Variants of a nanobody against a DUF736 domain-containing protein

The target was a DUF736 domain-containing protein.

Target sequence: MATIGTFTKNENGVGFTGAVKTLTLNVKTVKFVPTEGDSERGPDFRIFAAATEFGAAWKKTARETQREYLSVKLDDPSFPAPIYASLVEAEDGSGHNLIWSRRSGD

Starting nanobody sequence: QVQLVESGGGMVQPGGSLRLSCAASGFTFSNYYMSWVRRAPGKGPEWVSTISSTGRRTWYADSVKGRFTISRDNAKNTLYLQMNSLKPEDTALYYCAATLLLEEYKHWGQGTQVTVSS

This is the structural model for those sequences.
Amino acid sequence: MATIGTFTKNENGVGFTGAVKTLTLNVKTVKFVPTEGDSERGPDFRIFAAATEFGAAWKKTARETQREYLSVKLDDPSFPAPIYASLVEAEDGSGHNLIWSRRSGD
Amino acid sequence: QVQLVESGGGMVQPGGSLRLSCAASGFTFSNYYMSWVRRAPGKGPEWVSTISSTGRRTWYADSVKGRFTISRDNAKNTLYLQMNSLKPEDTALYYCAATLLLEEYKHWGQGTQVTVSS
């Protein structure tokens, strides 16, 4: 697992702003924008770099701790594969970390 | 021109209630997320509550959850804040503010004063 981004909650009490950095990505301003919640299975957030949407997030509850987190999918035509991560509040309350883990293949 | 005009402030005793209104004009109200932000004497702005453009989703600061209710009427271009169980620490100038989802607060009102005192 790796931390690939750091985020803070926006001033308006909703959504998040931060950055994503990996060996090939350096997106300095990334925003999680809440949806209206119109769809039962739709995301709770859409994820943007400037005006370019490249991800979505769904609210989840961790079974073991009962803590809420976001399940994140990032995808763009320039990516060789989607990036799956979790947005999790830091234990010290300093913000939120985007934590990547490799998904199992076939 | 763009205007946000707050009203409904006043003096109340602790435990009392007030309903704030914010009348909007000069922009398409139903496209904006709306927020209430307050500024107590000697303090910076404090976010209170936000409502989505359709009104389907609402968010509250921990300090006001269970006591305040945000609502909107898009047909009347009006935002509301119902404030119950008021406390002295709720004393502040209350502003309404509008934002598009990818932008900071775009439009602000002039504020309405709420004073909670014995």
């Amino acid at each position: 697992m790796a931390t690939i981004g750091t985020f803070t909650k926006n001033e308006n009490g909703v959504g998040f702003t931060g950055a994503v950095k990996t060996l090939t990505l350096n997106v300095k301003t990334v925003k999680f924008v809440p949806t209206e919640g119109d769809s039962e299975r739709g995301p709770d957030f859409r994820i943007f770099a400037a005006a370019t949407e490249f991800g979505a997030a769904w609210k989840k509850t961790a079974r073991e701790t009962q803590r809420e987190y976001l399940s994140v999918k990032l995808d763009d035509p320039s990516f060789p594969a989607p990036i799956y991560a979790s947005l999790v509040e830091a234990e010290d309350g300093s913000g939120h970390n985007l934590i990547w883990s490799r998904r199992s293949g076939d | 021109q763009v205007q946000l005009v707050e009203s409904g402030g006043g003096m109340v005793q602790p435990g009392g209630s007030l309903r704030l209104s914010c009348a909007a004009s000069g922009f398409t109200f139903s496209n904006y997320y709306m927020s209430w932000v307050r500024r107590a004497p000697g303090k910076g702005p404090e976010w209170v509550s936000t409502i989505s453009s359709t009104g389907r989703r609402t968010w509250y600061a921990d300090s006001v959850k269970g006591r305040f209710t945000i609502s909107r009427d898009n047909a009347k271009n009006t935002l509301y804040l119902q404030m119950n169980s008021l406390k002295p620490e709720d004393t502040a100038l209350y502003y309404c503010a509008a934002t598009l989802l990818l932008e900071e607060y775009k439009h602000w009102g002039q504020g309405t004063q709420v004073t909670v005192s014995s």

Every structure and binding outcome described here was computed rather than measured.

Following W59N, in the nanobody's CDR2 (numbered sequentially along the chain), predicted binding was greatly impaired. Trp59 had rested against Val14 in a target loop and Pro34 in a target strand, whereas the asparagine variant could not be placed reliably on the target. A small polar amide probably could not replace the broad indole ring over these nonpolar side chains. The starting design remained the current lead.

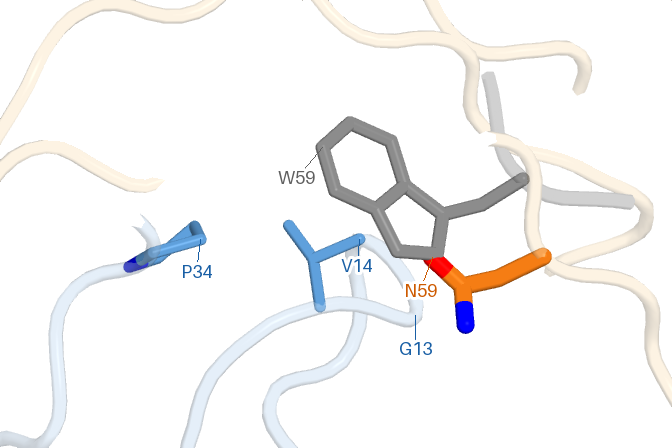
W59N beside target Gly13, Val14 and Pro34, with the old side chain in gray, the new one in orange and target residues in blue. In every panel, a dashed line is a polar contact in that particular model; the description keeps to bonds found in a majority of the models.

The predicted outcome of Y33D+W59N was a large loss of binding. Tyr33 in the binder's CDR1 had shared target Pro34 with Trp59, and without the two rings no dependable binding mode emerged. Since W59N was already damaging alone, the cost of the aspartate could not be judged.

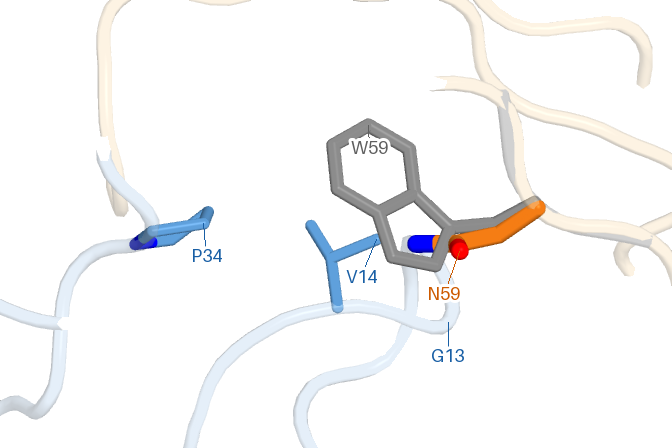
W59N near target Gly13, Val14 and Pro34, with the variant laid onto the earlier design's pose.

Introduced into CDR2, T54W was a neutral change for modelled binding. Thr54 had lain against target Glu36 and hydrogen bonded to it. Tryptophan kept the packing and bonded through its backbone, suggesting room for bulk here. Elsewhere in the binder, Ser53 lost a hydrogen bond to Glu36, Leu101 reached target Pro34, and Glu104 no longer sat near the like charge of target Glu11. The mutation was not kept.

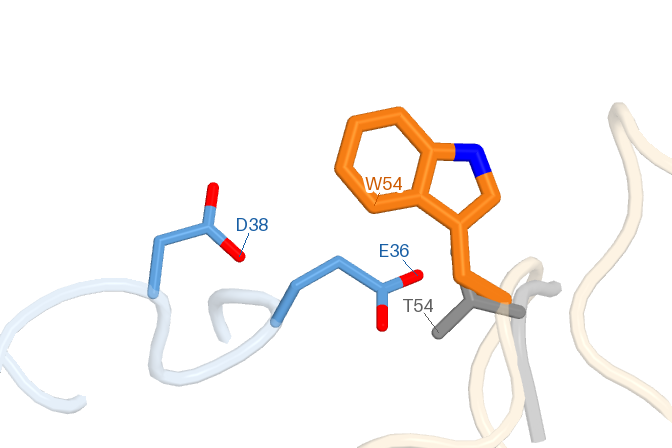
T54W beside target Glu36 and Asp38.

Following R56Y+W59N, the complex was predicted to be far weaker. Arg56 in CDR2 had formed a salt bridge with target Asp38, which a neutral tyrosine cannot make. The variant's position was uncertain, however, and the loss of Trp59 could have accounted for the result by itself.

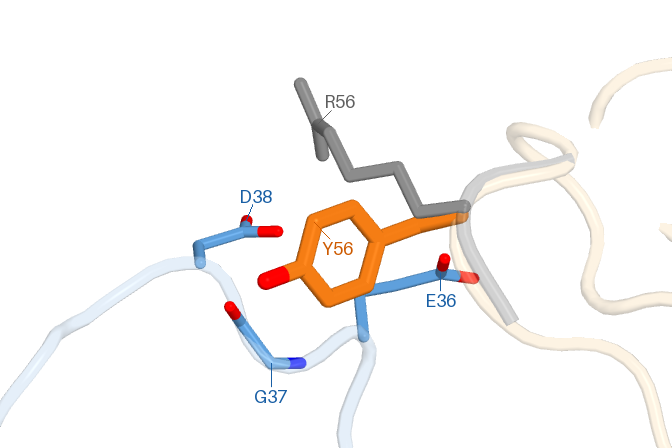
R56Y near target Glu36, Gly37 and Asp38, with the variant superposed on the earlier design's pose.

The outcome of L101I, in CDR3, was no real change in predicted binding. Leucine and isoleucine both leaned on Val33 in the target strand, so this hydrophobic contact seemed indifferent to where the side chain branched. The current lead retained Leu101.

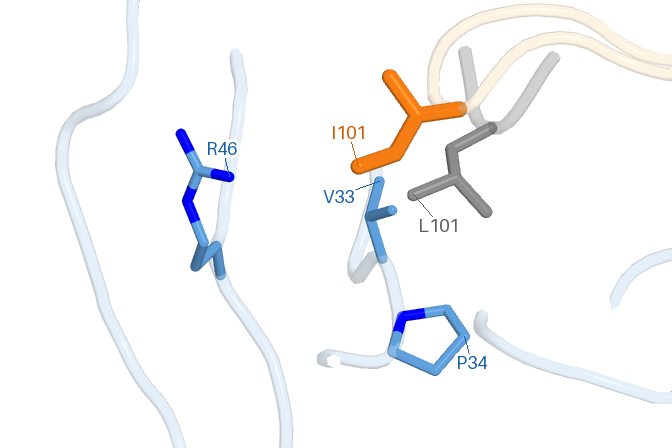
L101I beside target Val33, Pro34 and Arg46.

Introduced together, Y33D+T54R were a severe setback for computed binding. The binder's Tyr33 had covered target Pro34 and its Thr54 had bonded to Glu36, but the new contacts could not be assigned. Aspartate is a poor partner for a proline ring and may also have been repelled by the nearby acidic loop, although neither mutation was tested alone.

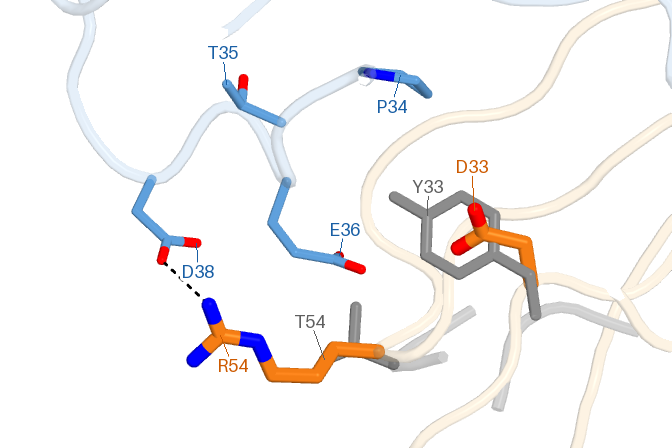
Y33D+T54R with target Pro34, Thr35, Glu36 and Asp38.

Following T54N+W59V, modelled binding was impaired. The design replaced both a hydrogen-bonding partner of target Glu36 and the ring over Val14 and Pro34, and it gave no trustworthy arrangement of the complex. The loss was smaller than in designs carrying W59N, perhaps because valine preserved some nonpolar surface, though the part played by Asn54 was unknown.

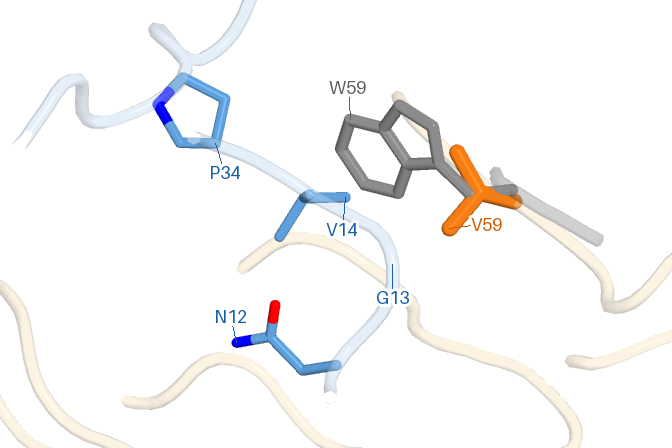
W59V beside target Asn12, Gly13, Val14 and Pro34.

The computed outcome of T50Y was a loss of binding. Thr50 in CDR2 had hydrogen bonded to the backbone of target Asn12 and nestled against Val14. With tyrosine, the nanobody found no well-defined seat, plausibly because the ring was too large for a position so close to the target's main chain. The starting design was still the current lead.

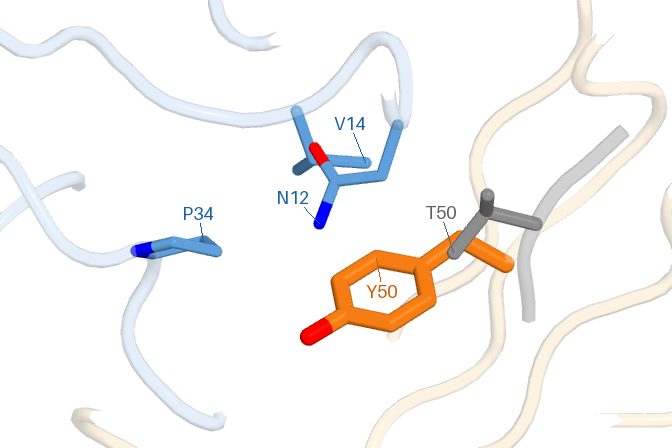
T50Y beside target Asn12, Val14 and Pro34.

Introduced into the current lead, R56K+E103G was an improvement for predicted binding. Lys56 preserved the salt bridge to target Asp38. In CDR3, Glu103 had made no lasting contact, and Gly103 only grazed target Asn10, Glu11 and Asn12. Binder Thr99 gained a hydrogen bond to Asn12 and binder Glu104 was no longer close to Glu11, although Ser53 lost its backbone bond to target Glu36. A less acidic, more flexible CDR3 may have settled better against the target loop, but neither mutation could be credited alone. This design became the current lead.

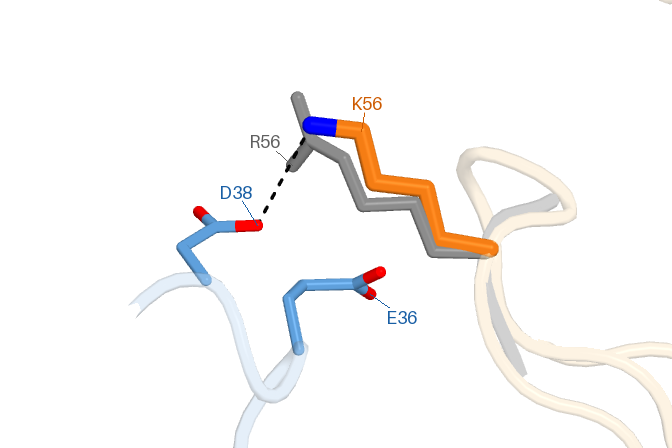
R56K beside target Glu36 and Asp38.

Following T54K+W59N, expected binding fell far below that of the current lead. Lysine might in principle have paired with target Glu36, the partner of Thr54, but the model was too uncertain to show it. Any such attraction apparently failed to make up for removing tryptophan from target Val14 and Pro34.

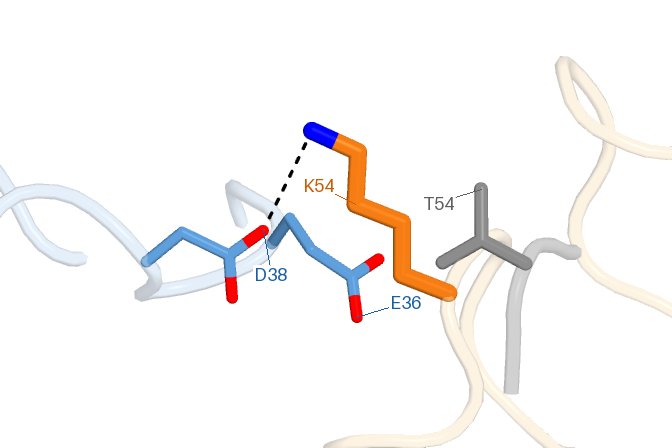
T54K beside target Glu36 and Asp38.

The outcome of Y33F was a predicted gain in binding. Phe33 lay against target Pro34 just as tyrosine had, while the backbones of binder Ser53 and Thr54 gained hydrogen bonds to target Glu36. The ring thus appeared to be the useful part of this CDR1 residue, and shedding the hydroxyl may have let neighbouring CDR2 fit more closely. The mutation joined R56K+E103G in the current lead.

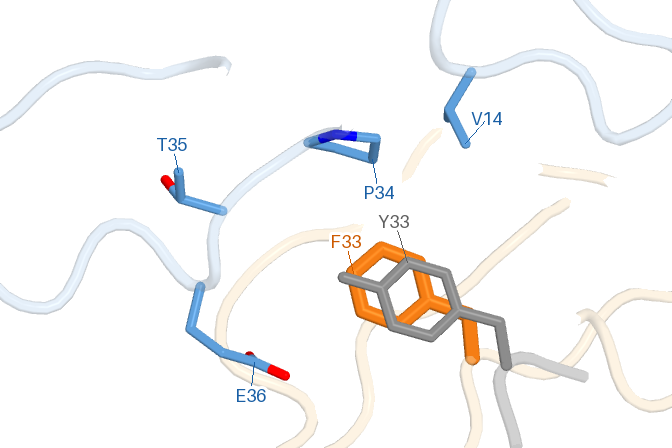
Y33F with target Val14, Pro34, Thr35 and Glu36.

Introduced as a pair, T54S+W59N were a major setback for modelled binding. Serine retained a hydroxyl like the one Thr54 offered to target Glu36, yet no convincing complex resulted. As before, the missing tryptophan was the likelier cause.

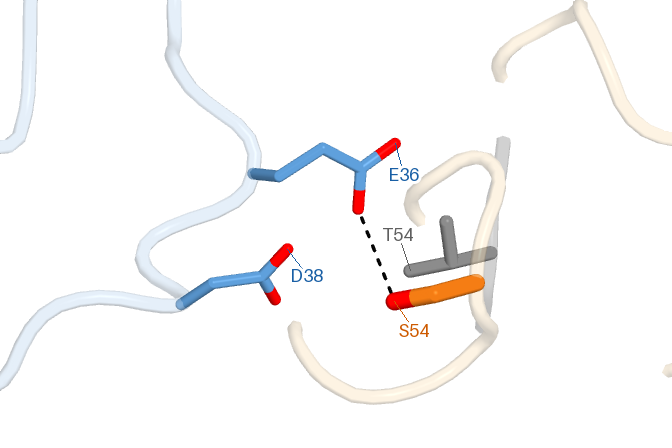
T54S beside target Glu36 and Asp38.

Following T99S+L100D, both in CDR3, the complex showed improved predicted binding. Ser99 touched and hydrogen bonded to target Asn12 as threonine had, and neither Leu100 nor Asp100 engaged the target consistently. The contacts therefore did not explain the gain. Both mutations were carried forward in the current lead.

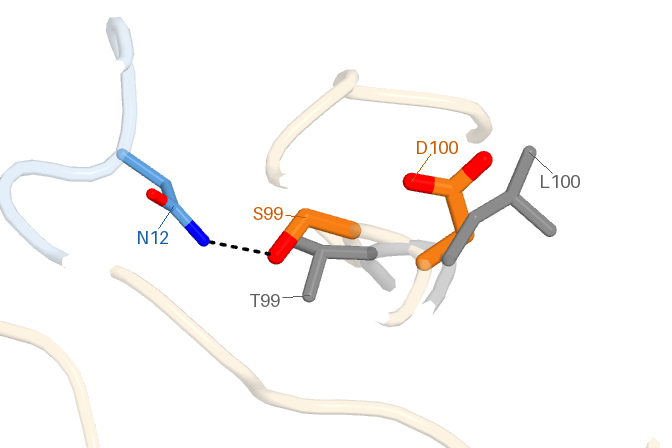
T99S+L100D with target Asn12.

The modelled outcome of S52Y+G103R was a steep loss of binding. Ser52 in CDR2 had hydrogen bonded to target Glu36, whereas tyrosine merely pressed against Thr35 and Glu36. Arg103 put a positive charge near target Lys31, where glycine had carried none. Binder Ser53 also lost its bond to Glu36, and Ser99 its packing against target Asn12. Binder Leu102 switched its backbone bond from target Asn10 to Lys31, and Lys56 came to rest on Glu36. Disrupted hydrogen bonding and charge repulsion may both have contributed.

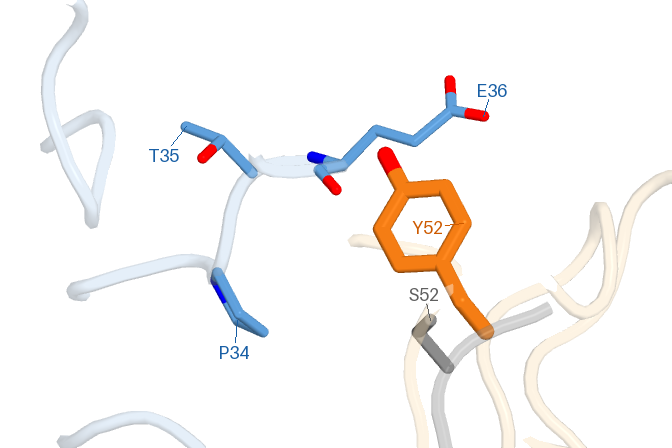
S52Y beside target Pro34, Thr35 and Glu36.

Introduced into the current lead, F33D+K56Y was a heavy setback for predicted binding. It removed both the ring on target Pro34 and the charge paired with target Asp38, leaving the nanobody's placement unresolved. Every design with Asp33 had now fared very poorly, though always in the company of another mutation.

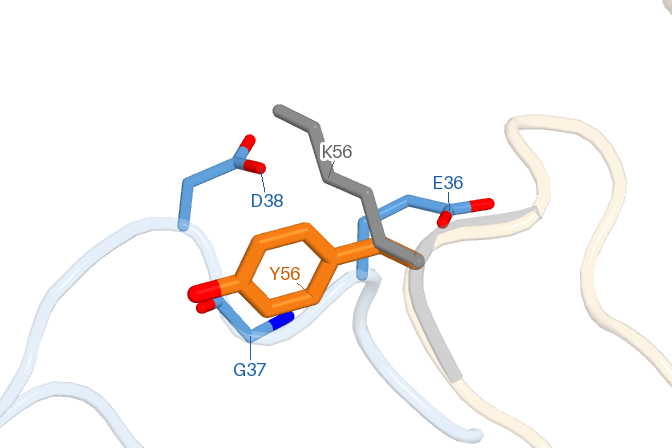
K56Y near target Glu36, Gly37 and Asp38, with the variant overlaid on the earlier design's pose.

Following S99G, computed binding was impaired. Ser99 had supplied packing and a hydrogen bond to target Asn12, while glycine made no persistent contact, and binder Ser53 also lost its bond to target Glu36. A small hydroxyl side chain thus seemed useful at this CDR3 position, and Ser99 stayed.

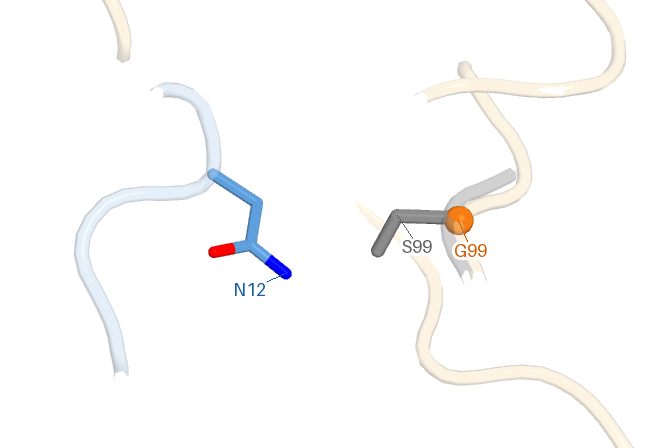
S99G beside target Asn12.

The outcome of S53T was essentially unchanged predicted binding. Threonine kept the hydrogen bond from this CDR2 position to target Glu36, consistent with either hydroxyl serving. Binder Leu101 lost its contact with target Val33 at no evident net cost. The mutation was not adopted.

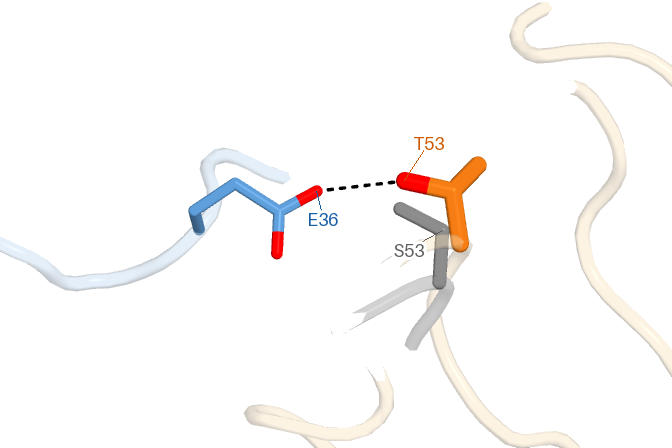
S53T beside target Glu36.

The best design overall carried Y33F+R56K+T99S+L100D+E103G. It was predicted to bind far better than the starting nanobody, and its interface was modelled with moderate confidence.

Its sequence: QVQLVESGGGMVQPGGSLRLSCAASGFTFSNYFMSWVRRAPGKGPEWVSTISSTGKRTWYADSVKGRFTISRDNAKNTLYLQMNSLKPEDTALYYCAASDLLGEYKHWGQGTQVTVSS

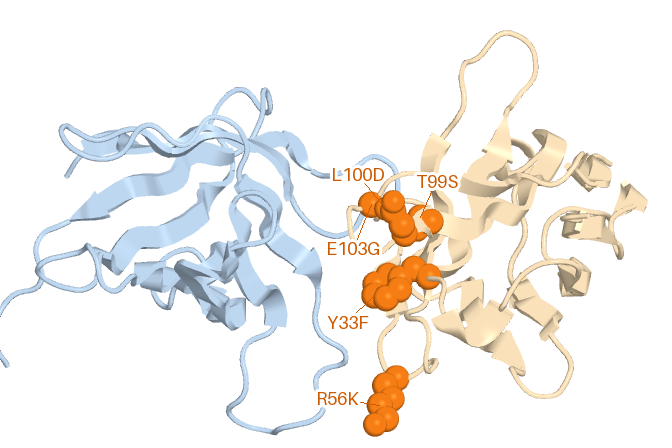
The whole final complex, with the target in pale blue, the binder in pale orange and side chains that differ from the start as orange spheres.

Taken together, the predictions favored aromatic cover for the target's nonpolar patch, with binder Trp59 over Val14 and Pro34, and phenylalanine in preference to tyrosine at binder position 33. At the target's acidic loop, they favored small hydroxyl side chains at binder positions 52 and 53 to bond with Glu36. Thr54 joined these, although tryptophan was tolerated there, and either lysine or arginine at position 56 paired with Asp38. Target Asn12 was held by the binder's framework Trp47 together with Thr50, Ser99 and Tyr105, while leucine or isoleucine at position 101 suited target Val33. Asp100 and Gly103 belonged to the best design, but each arrived in a pair and its own contribution remained unknown.

The clearest things to avoid in the binder were a small polar residue at position 59, a bulky ring at 50 and loss of the side chain at 99. On the weaker evidence of paired mutations, the predictions also disfavored aspartate at 33, tyrosine at 52 or 56, and a positive charge at 103 near the target's Lys31.